The target was the DNA polymerase beta domain protein region from Leptonema illini.

Target sequence: MGLELTAELANICAKWQISQLSVFGSFARGQARADSDIDLLVVFAPSAQIGLLDHVRMQRDFESYFGRPVDIITQSALDRMSNSARKEDIVKHLKIIYAA

Starting antibody Fv, numbered sequentially along each chain: VH: QVQLVQSGAEMKKPGASVKVSCKASGYTSSLSFIHWVRQAPGQGLEWMGWIIISIGVTNYAQKFQDWVTMTRDTSINTAYMELRLRSDDTAVYYCARNSPDRSFFIPADWGQGTLVTVSS VL: DIQMTQSPSFLSASVGDRVTITCRASQGINRLLAWYQQKPGKAPKLLIYAASKLERGVPSRFGGSGSGTEFTLTISSLQPEDFATYYCQQIITADPTFGPGTKVEIK

Folding the sequences together gives this model.
Amino acid sequence: MGLELTAELANICAKWQISQLSVFGSFARGQARADSDIDLLVVFAPSAQIGLLDHVRMQRDFESYFGRPVDIITQSALDRMSNSARKEDIVKHLKIIYAA
Amino acid sequence: QVQLVQSGAEMKKPGASVKVSCKASGYTSSLSFIHWVRQAPGQGLEWMGWIIISIGVTNYAQKFQDWVTMTRDTSINTAYMELRLRSDDTAVYYCARNSPDRSFFIPADWGQGTLVTVSS
Amino acid sequence: DIQMTQSPSFLSASVGDRVTITCRASQGINRLLAWYQQKPGKAPKLLIYAASKLERGVPSRFGGSGSGTEFTLTISSLQPEDFATYYCQQIITADPTFGPGTKVEIK
Repeated sequence: MGLELTAELANICAKWQISQLSVFGSFARGQARADSDIDLLVVFAPSAQIGLLDHVRMQRDFESYFGRPVDIITQSALDRMSNSARKEDIVKHLKIIYAA
Repeated sequence: QVQLVQSGAEMKKPGASVKVSCKASGYTSSLSFIHWVRQAPGQGLEWMGWIIISIGVTNYAQKFQDWVTMTRDTSINTAYMELRLRSDDTAVYYCARNSPDRSFFIPADWGQGTLVTVSS
Repeated sequence: DIQMTQSPSFLSASVGDRVTITCRASQGINRLLAWYQQKPGKAPKLLIYAASKLERGVPSRFGGSGSGTEFTLTISSLQPEDFATYYCQQIITADPTFGPGTKVEIK
């Protein structure tokens, strides 16, 4: 089961200059429960300038859209992640929702 | 300009292994996926798997899970694909890289291909 | 695994013709489809990503459309350099699979 791309979701991605939005975790595996958070991986366009306050605003936009808590990992945060088993699990089970 | 340069053609016997190299030049993101795709003579494209050069994480197509090994050398920005060959593994083997601002899973920039011929 | 099919397997066409190639996925892939052109002896070249977006340097006579499970590649006026094999690829999962290809030959 995958999440459907809507015009509203595409507009959020465009607002934040996102070049790729992906799910991972329980949603990507089709194992999400009614109370599951949505795990998102965000890749920004090379020209994007995203600060710390932008991360909070972006998370609120996605939470409002999905109607539930989201956890967002950026590409740079994934790069810096020290737990190699978790990195592997994330990238191997990505399901892409949006590509610019 | 981004370039992927592959090692030269190989002639092998069944049971031997081949190791094809793919050197990337130009800008790369930290999550640069190098895909390996093969094409038997007169046949279509077959995705074999990918490796992320920076962290060494691999993902193989189910068909190749026990036969292929993908590795890399980050110091020379080079990916490798090693395959234990059977007689039906004659093909051109391509490497390809995702574009920095496109999906990880799109092989956008392609190497020139390496012909591996398996003859008994 | 997501299975990809293409139709037709072959087509014969003349310079100037409008050409349409269809790609179908075994399950929904949103718009996460790429199209490639491959000429004999050459590596594939990315033409279209995200179902309809042209890669840089691709002539405007190429167009893509579709979502879900059915997609098309259209060449509005076939040129001599367009005789090639065309492949679709689903790009929604970490194991992106290719369609079997459509060969476009000169009539």

All structures and effects on binding described here were computed, and none has been tested by experiment.

The VH N59G variant was predicted to bind less well than its parent, the starting design. VH Asn59, in CDR-H2, had rested against Lys92 in a target helix. Glycine removed that side chain and added backbone flexibility, either of which may explain why the complex could no longer be modeled with confidence. The parent was kept.

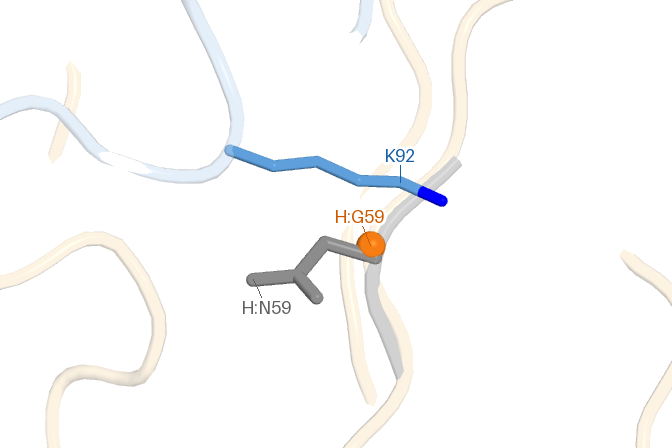
VH N59G beside target Lys92, with the old side chain in gray, the new one in orange and target residues in blue. Only one of the repeated predictions is pictured each time, with dashes for its possible hydrogen bonds; the text follows the consensus of the predictions, so the two can differ.

With VH S30P and VL A94F made together, binding was expected to be far poorer. VH Ser30 in CDR-H1 had hydrogen-bonded to target Asp79, and VL Ala94 in CDR-L3 had lain against target Lys92. Proline lacks the hydroxyl, and phenylalanine may have been too bulky, but no reliable binding mode emerged to distinguish these explanations. Both substitutions were discarded.

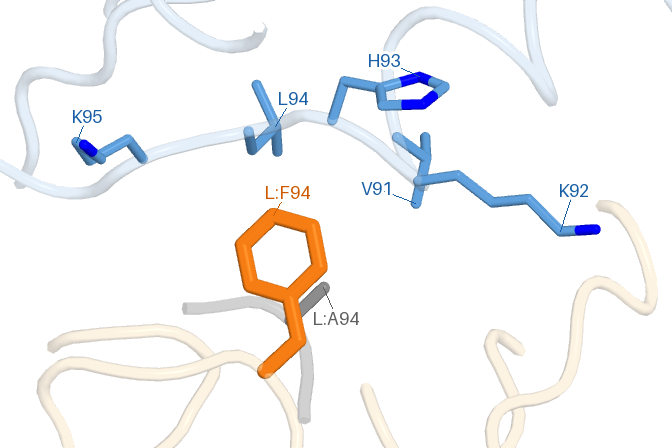
VL A94F beside the target segment from Val91 to Lys95.

When introduced together, VH W50M and VH T58E severely impaired predicted binding. In CDR-H2, VH Trp50 had covered target Val91, while VH Thr58 had formed a backbone hydrogen bond with target Lys92. The variant could not be placed confidently on the target. Losing the broad aromatic surface was a plausible cause, although the glutamate could also have contributed, and neither was retained.

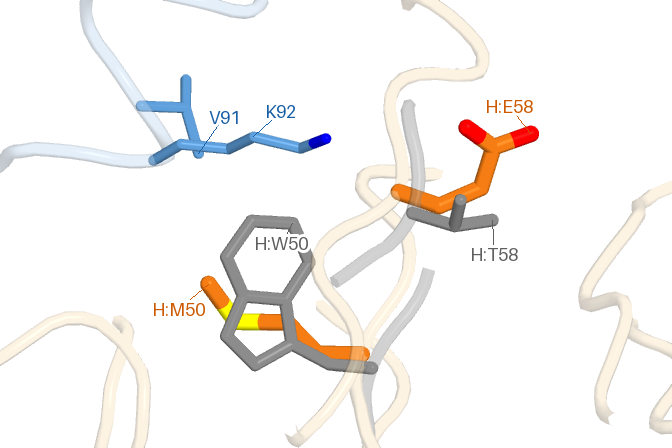
VH W50M and VH T58E near target Val91 and Lys92.

In the VL L32I variant, the modeled interaction was more favorable. VL Leu32, in CDR-L1, had touched Ile96 and Ile97 on a target strand, whereas isoleucine kept only Ile96. Contacts of VH Leu31 with target Gln75 and VH Phe104 with target Gln20 also disappeared. These losses did not explain the gain, though the β-branched side chain may have fitted better. This variant became the parent.

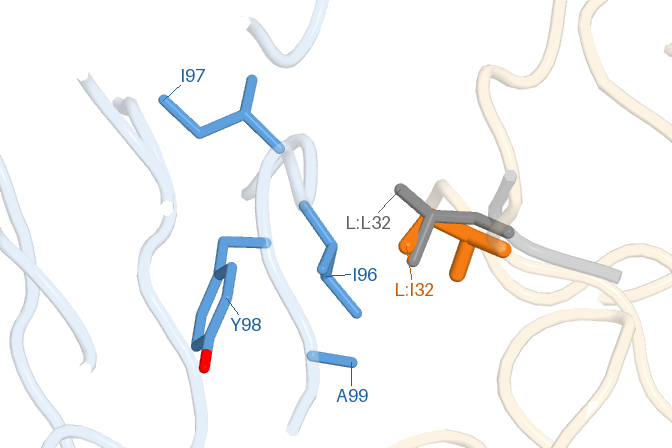
VL L32I against the target strand from Ile96 to Ala99.

Relative to the new parent, VH I52P seemed to disfavor complex formation in the model. VH Ile52 of CDR-H2 had packed against target Val91, but proline made no consistent contact. Elsewhere, VH Leu31 shifted from target Asp79 to Gln75, and VH Phe104 from target Gln75 to Gln20. The loss suggested that Val91 needed a nonpolar partner with sufficient reach, and isoleucine stayed.

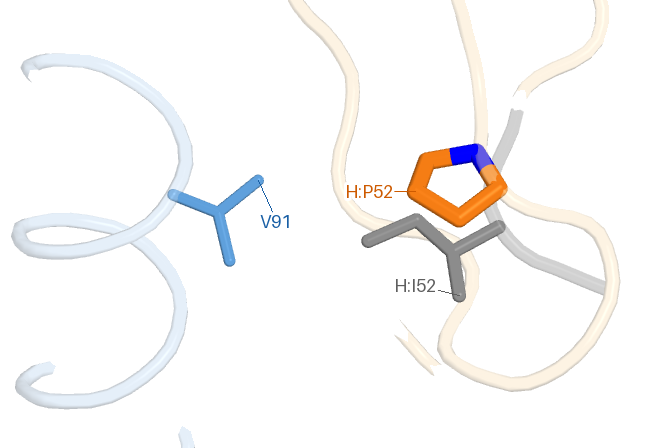
VH I52P near target Val91.

For VL N30D, the computed result was a loss in binding. VL Asn30, in CDR-L1, had only grazed target Leu3, Glu4, Leu5, Ile96 and Ile97. Aspartate held no persistent contact, although VH Leu31 regained target Gln75. A negative charge was probably unwelcome beside Glu4 and its nonpolar neighbors, and the substitution was dropped.

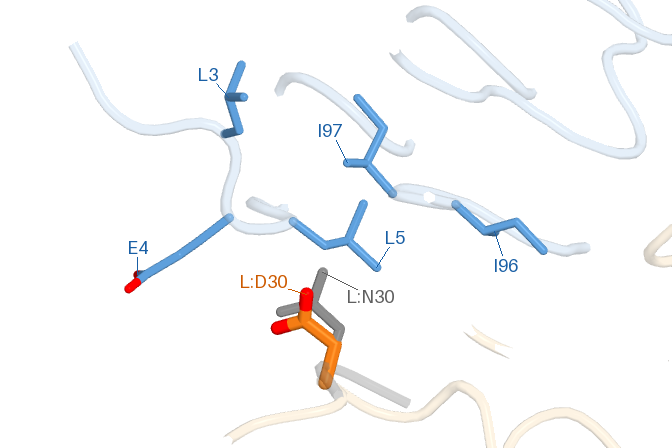
VL N30D near target Leu3, Glu4, Leu5, Ile96 and Ile97.

With VH I55W, predicted binding was far better. VH Ile55 in CDR-H2 had reached only target Lys87. Tryptophan spread across Leu78, Asp79, Lys87 and Val91 on the target's helices and hydrogen-bonded to Asp79, while VH Phe104 recovered its packing with target Gln20. The indole probably suited this site because it combines a large nonpolar face with an NH donor. The variant became the parent.

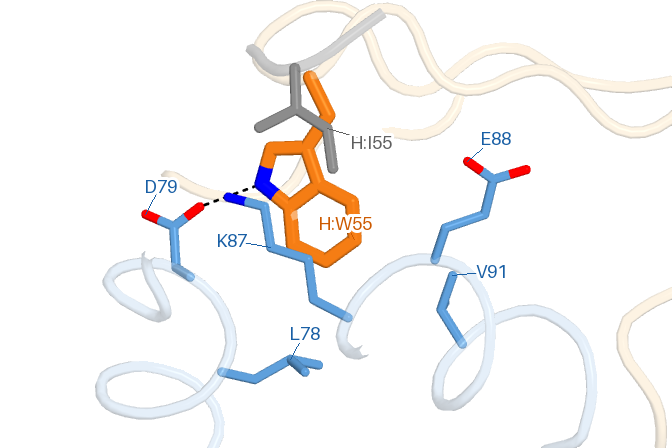
VH I55W among target Leu78, Asp79, Lys87, Glu88 and Val91.

Introducing VL K53P had little effect on predicted binding. VL Lys53, in CDR-L2, had lain against the target's terminal Ala100 and hydrogen-bonded to its backbone. Proline lost these interactions, but VL Tyr49 and VL Ala50 came to rest on target Ala100 and Ala99, respectively, perhaps compensating. With no clear gain, the parent was kept.

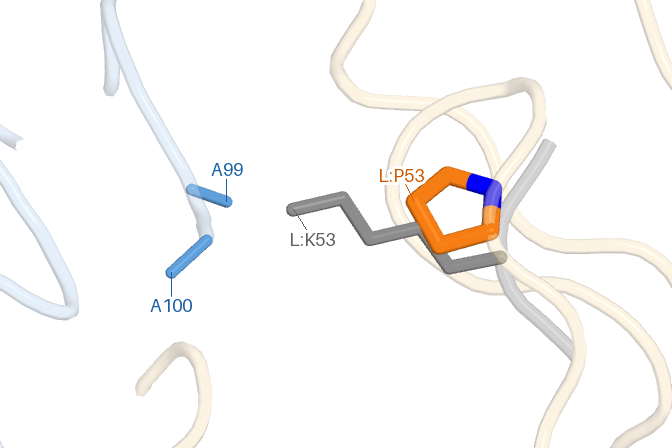
VL K53P near target Ala99 and Ala100.

In the variant combining VH W55F and VL I32L, the computed interaction was strongly disfavored. VH Phe55 retained only target Lys87, giving up the wider packing and the Asp79 hydrogen bond. VL Ile32, which in this parent touched target Ile96 and Tyr98, reverted to a leucine touching Ile96 and Ile97. VH Phe33 also left target Val91, while VH Ser103 gained a hydrogen bond to target Gln20. Both substitutions removed residues that had helped earlier, so the loss could not be assigned to either alone. Both were rejected.

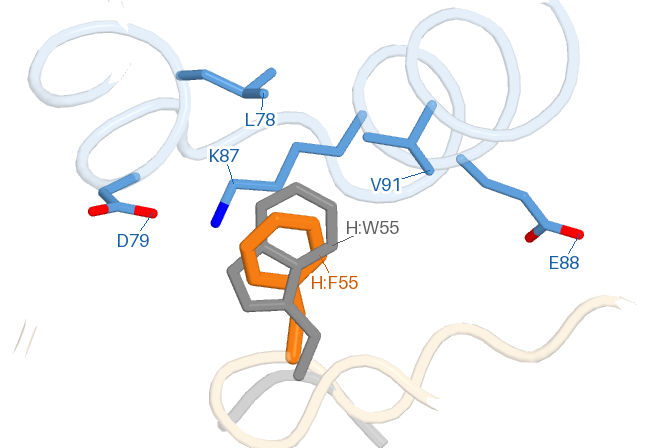
VH W55F among target Leu78, Asp79, Lys87, Glu88 and Val91.

Compared with the parent, VH D101E appeared to leave modeled complex formation about the same. VH Asp101 in CDR-H3 had contacted Pro46 in a target loop. Glutamate preserved the charge and that contact, and added a backbone hydrogen bond with target Ser19. Such a bond may have offered little advantage over hydrogen bonding to water, and aspartate was retained.

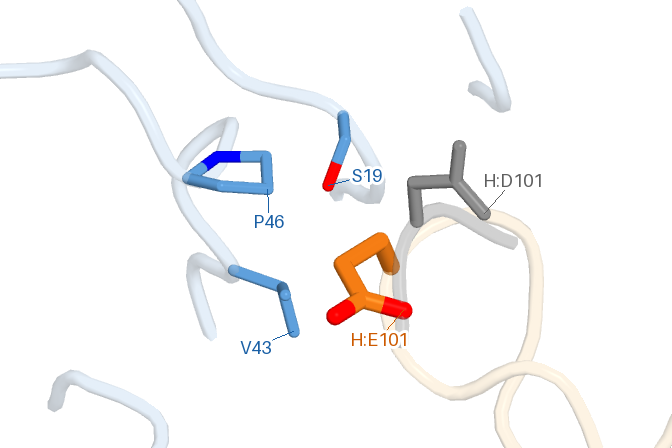
VH D101E near target Ser19, Val43 and Pro46.

For VL R31Y with VL I92N, the prediction was parity with the parent. In CDR-L1, VL Arg31 had scarcely reached target Leu5, whereas tyrosine packed against Leu5 and Tyr98 and hydrogen-bonded to the Ala99 backbone. In CDR-L3, VL Asn92 lost isoleucine's packing with target Lys95 and Ile96, but kept the main-chain hydrogen bond to Ile96 and added another bond to that backbone. Gains and losses may have canceled, and neither substitution was adopted.

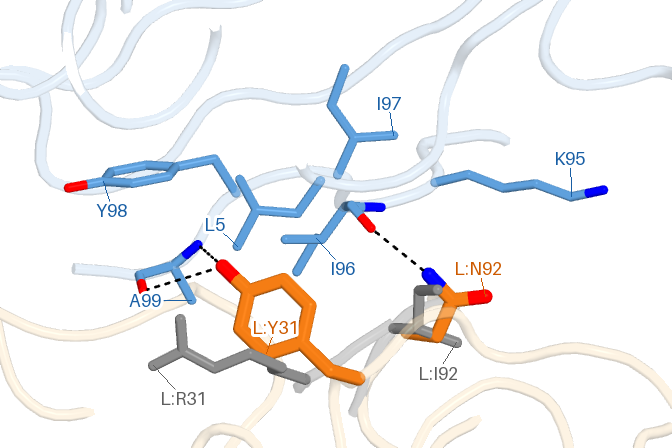
VL I92N and VL R31Y near target Leu5 and the strand from Lys95 to Ala99.

With VH S30R and VH F104Y, binding was expected to be comparable. VH Ser30, by now only brushing target Gln75, gave way to an arginine that hydrogen-bonded to the backbone of target Phe44. In CDR-H3, VH Tyr104 preserved phenylalanine's backbone hydrogen bond with target Gln20 and its packing against Gln20, Leu41, Val43, Gln75 and Leu94, and added a hydrogen bond to Gln75. The new bonds may only have repaid the cost of desolvating polar groups. The parent remained unchanged.

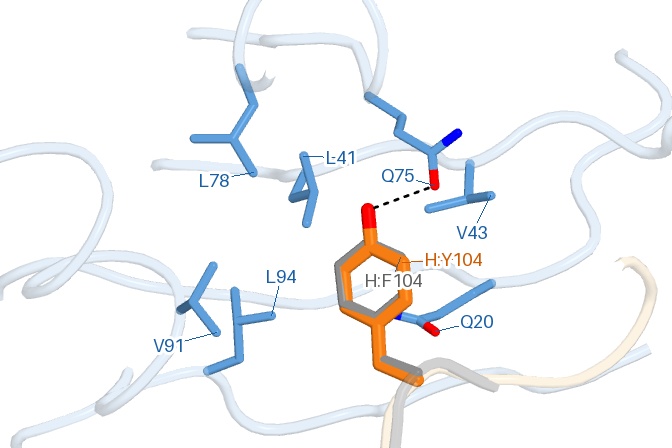
VH F104Y among target Gln20, Leu41, Val43, Gln75 and Leu94.

Introduced as a pair, VH I52R and VL I92V impaired modeled binding. VH Arg52 traded packing against target Val91 for a salt bridge with Asp79. The smaller VL Val92 kept its contact with target Lys95 and its main-chain bond to Ile96, but no longer packed against Ile96. VL Asn30 meanwhile settled against target Glu4 and Leu5, hydrogen-bonding to the Leu5 backbone. As with proline at VH 52, the loss of Val91 packing may have mattered, although this pair did not isolate it. Both were discarded.

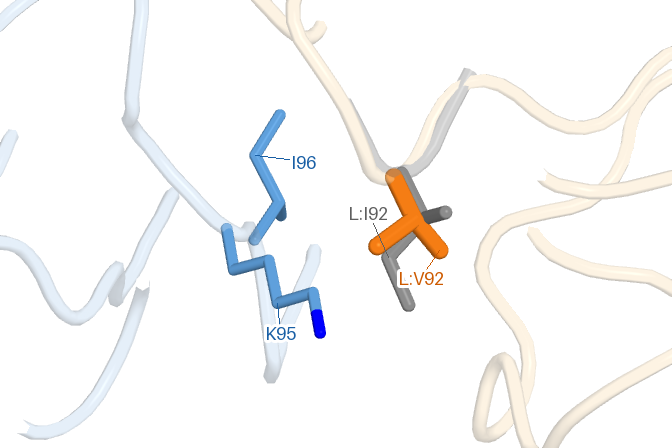
VL I92V beside target Lys95 and Ile96.

In the VL I32K variant, the predicted interaction was much less favorable. VL Ile32 had sat against target Ile96 and Tyr98, and with lysine the binding mode became uncertain. Placing a charge against this hydrophobic surface was probably costly. Since leucine had also fared less well, shape seemed to matter alongside hydrophobicity, and isoleucine stayed.

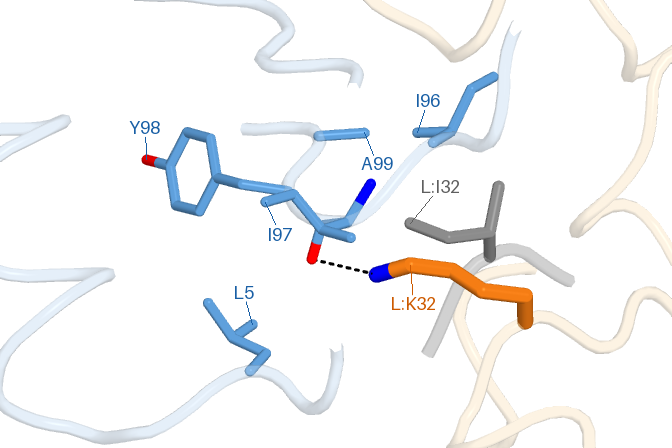
VL I32K near target Leu5 and the strand from Ile96 to Ala99.

Relative to the parent, VL R31P seemed to leave computed complex formation essentially unaffected. Proline packed against target Leu5, which arginine had merely skimmed. VL Tyr49 gained packing and a hydrogen bond to the backbone of target Ala100, while VL Lys53 moved its hydrogen bond from the Ala100 backbone to that of Ala99. The position appeared tolerant, but the substitution was not carried forward.

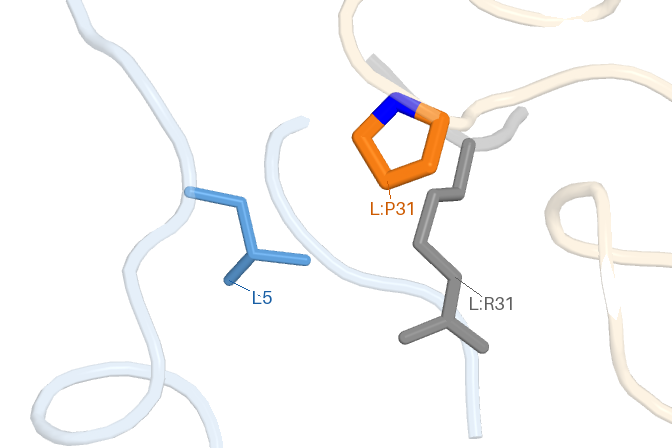
VL R31P beside target Leu5.

For VH S103P with VL R31V, the computed result was a gain in binding. In CDR-H3, VH Ser103 had contacted target Gln20, whereas proline lay against Ala99. VL Val31, like arginine, hardly reached target Leu5. VL Tyr49 and VL Lys53 formed the same hydrogen bonds as in the neutral VL R31P variant, so those were unlikely to explain the gain. Proline may have stiffened CDR-H3 in a useful conformation, but neither substitution was examined alone. Both entered the new parent.

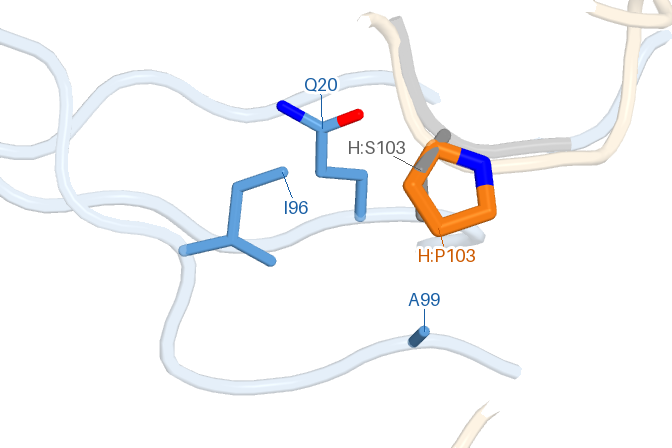
VH S103P near target Gln20, Ile96 and Ala99.

With VL N30I, predicted binding was comparable to that of this parent. Isoleucine turned asparagine's glancing contacts with target Leu3, Glu4, Leu5 and Ile97 into closer packing. Taken with the aspartate result, this suggested a site that penalized negative charge but offered little reward for added nonpolar surface. Asparagine was kept.

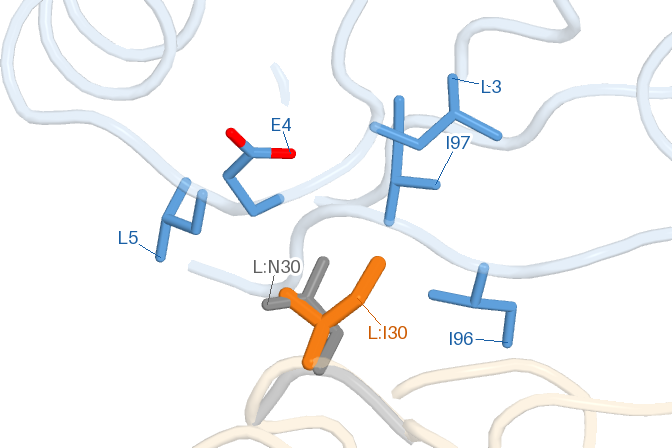
VL N30I near target Leu3, Glu4, Leu5, Ile96 and Ile97.

Introducing VH F104Y and VH F105Y together had no appreciable effect on modeled binding. VH Tyr104 again hydrogen-bonded to target Gln75 and kept phenylalanine's other interactions, except its packing against Gln20. Next to it in CDR-H3, VH Tyr105 still covered target Leu94 and Ile96 and added a hydrogen bond to the Val91 backbone. The rings probably supplied what these sites needed, with little to gain from hydroxyls, and both phenylalanines stayed.

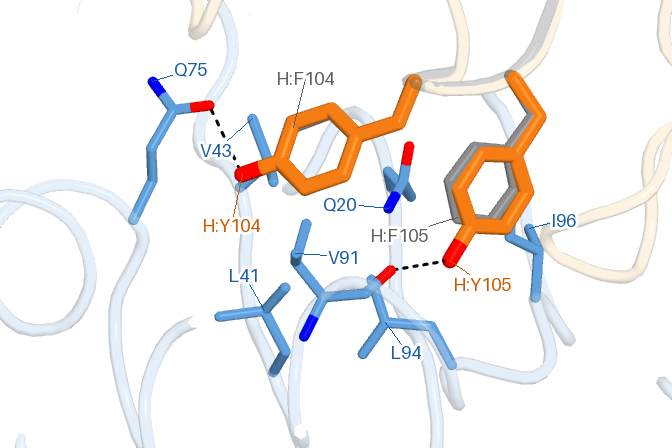
VH F104Y and VH F105Y near target Gln20, Leu41, Val43, Gln75, Val91, Leu94 and Ile96.

The best design overall carried VH I55W, VH S103P, VL R31V and VL L32I. It was predicted to bind far better than the starting design, with a confidently modeled interface.

Final sequence: VH: QVQLVQSGAEMKKPGASVKVSCKASGYTSSLSFIHWVRQAPGQGLEWMGWIIISWGVTNYAQKFQDWVTMTRDTSINTAYMELRLRSDDTAVYYCARNSPDRPFFIPADWGQGTLVTVSS VL: DIQMTQSPSFLSASVGDRVTITCRASQGINVILAWYQQKPGKAPKLLIYAASKLERGVPSRFGGSGSGTEFTLTISSLQPEDFATYYCQQIITADPTFGPGTKVEIK

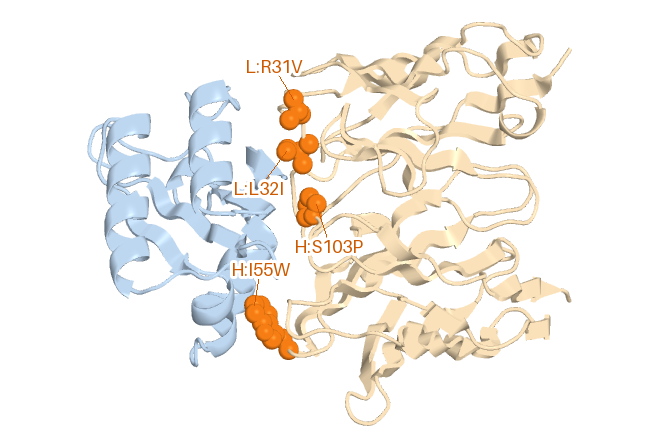
The whole final complex, with the target in pale blue, the binder in pale orange and side chains that differ from the start as orange spheres.

On the target's helices, the predictions favored broad nonpolar coverage with a well-placed hydrogen bond donor. VH Trp55 supplied both, lying across target Leu78, Lys87 and Val91 and bonding to Asp79. VH Phe33, Trp50 and Ile52 also gathered around target Val91, while VH Thr58, VH Asn59 and the small VL Ala94 met target Lys92.

On the target's strands, the favored design placed aromatic rings at VH 104, against target Leu41, Val43 and Leu94, and at VH 105, against target Leu94 and Ile96. Isoleucine was preferred at VL 32, facing target Ile96 and Tyr98, and VL Ile92 held a main-chain hydrogen bond to target Ile96. VH Pro103 and VL Val31 were favored as a pair.

The predictions argued against lysine at VL 32, aspartate at VL 30, glycine at VH 59, proline at VH 52, and combinations that stripped packing from target Val91. Added hydrogen bonds alone seldom helped, and VH 101, VL 31 and VL 53 tolerated change. Above all, the models favored side chains shaped to cover the target's hydrophobic patches around Val91 and Ile96.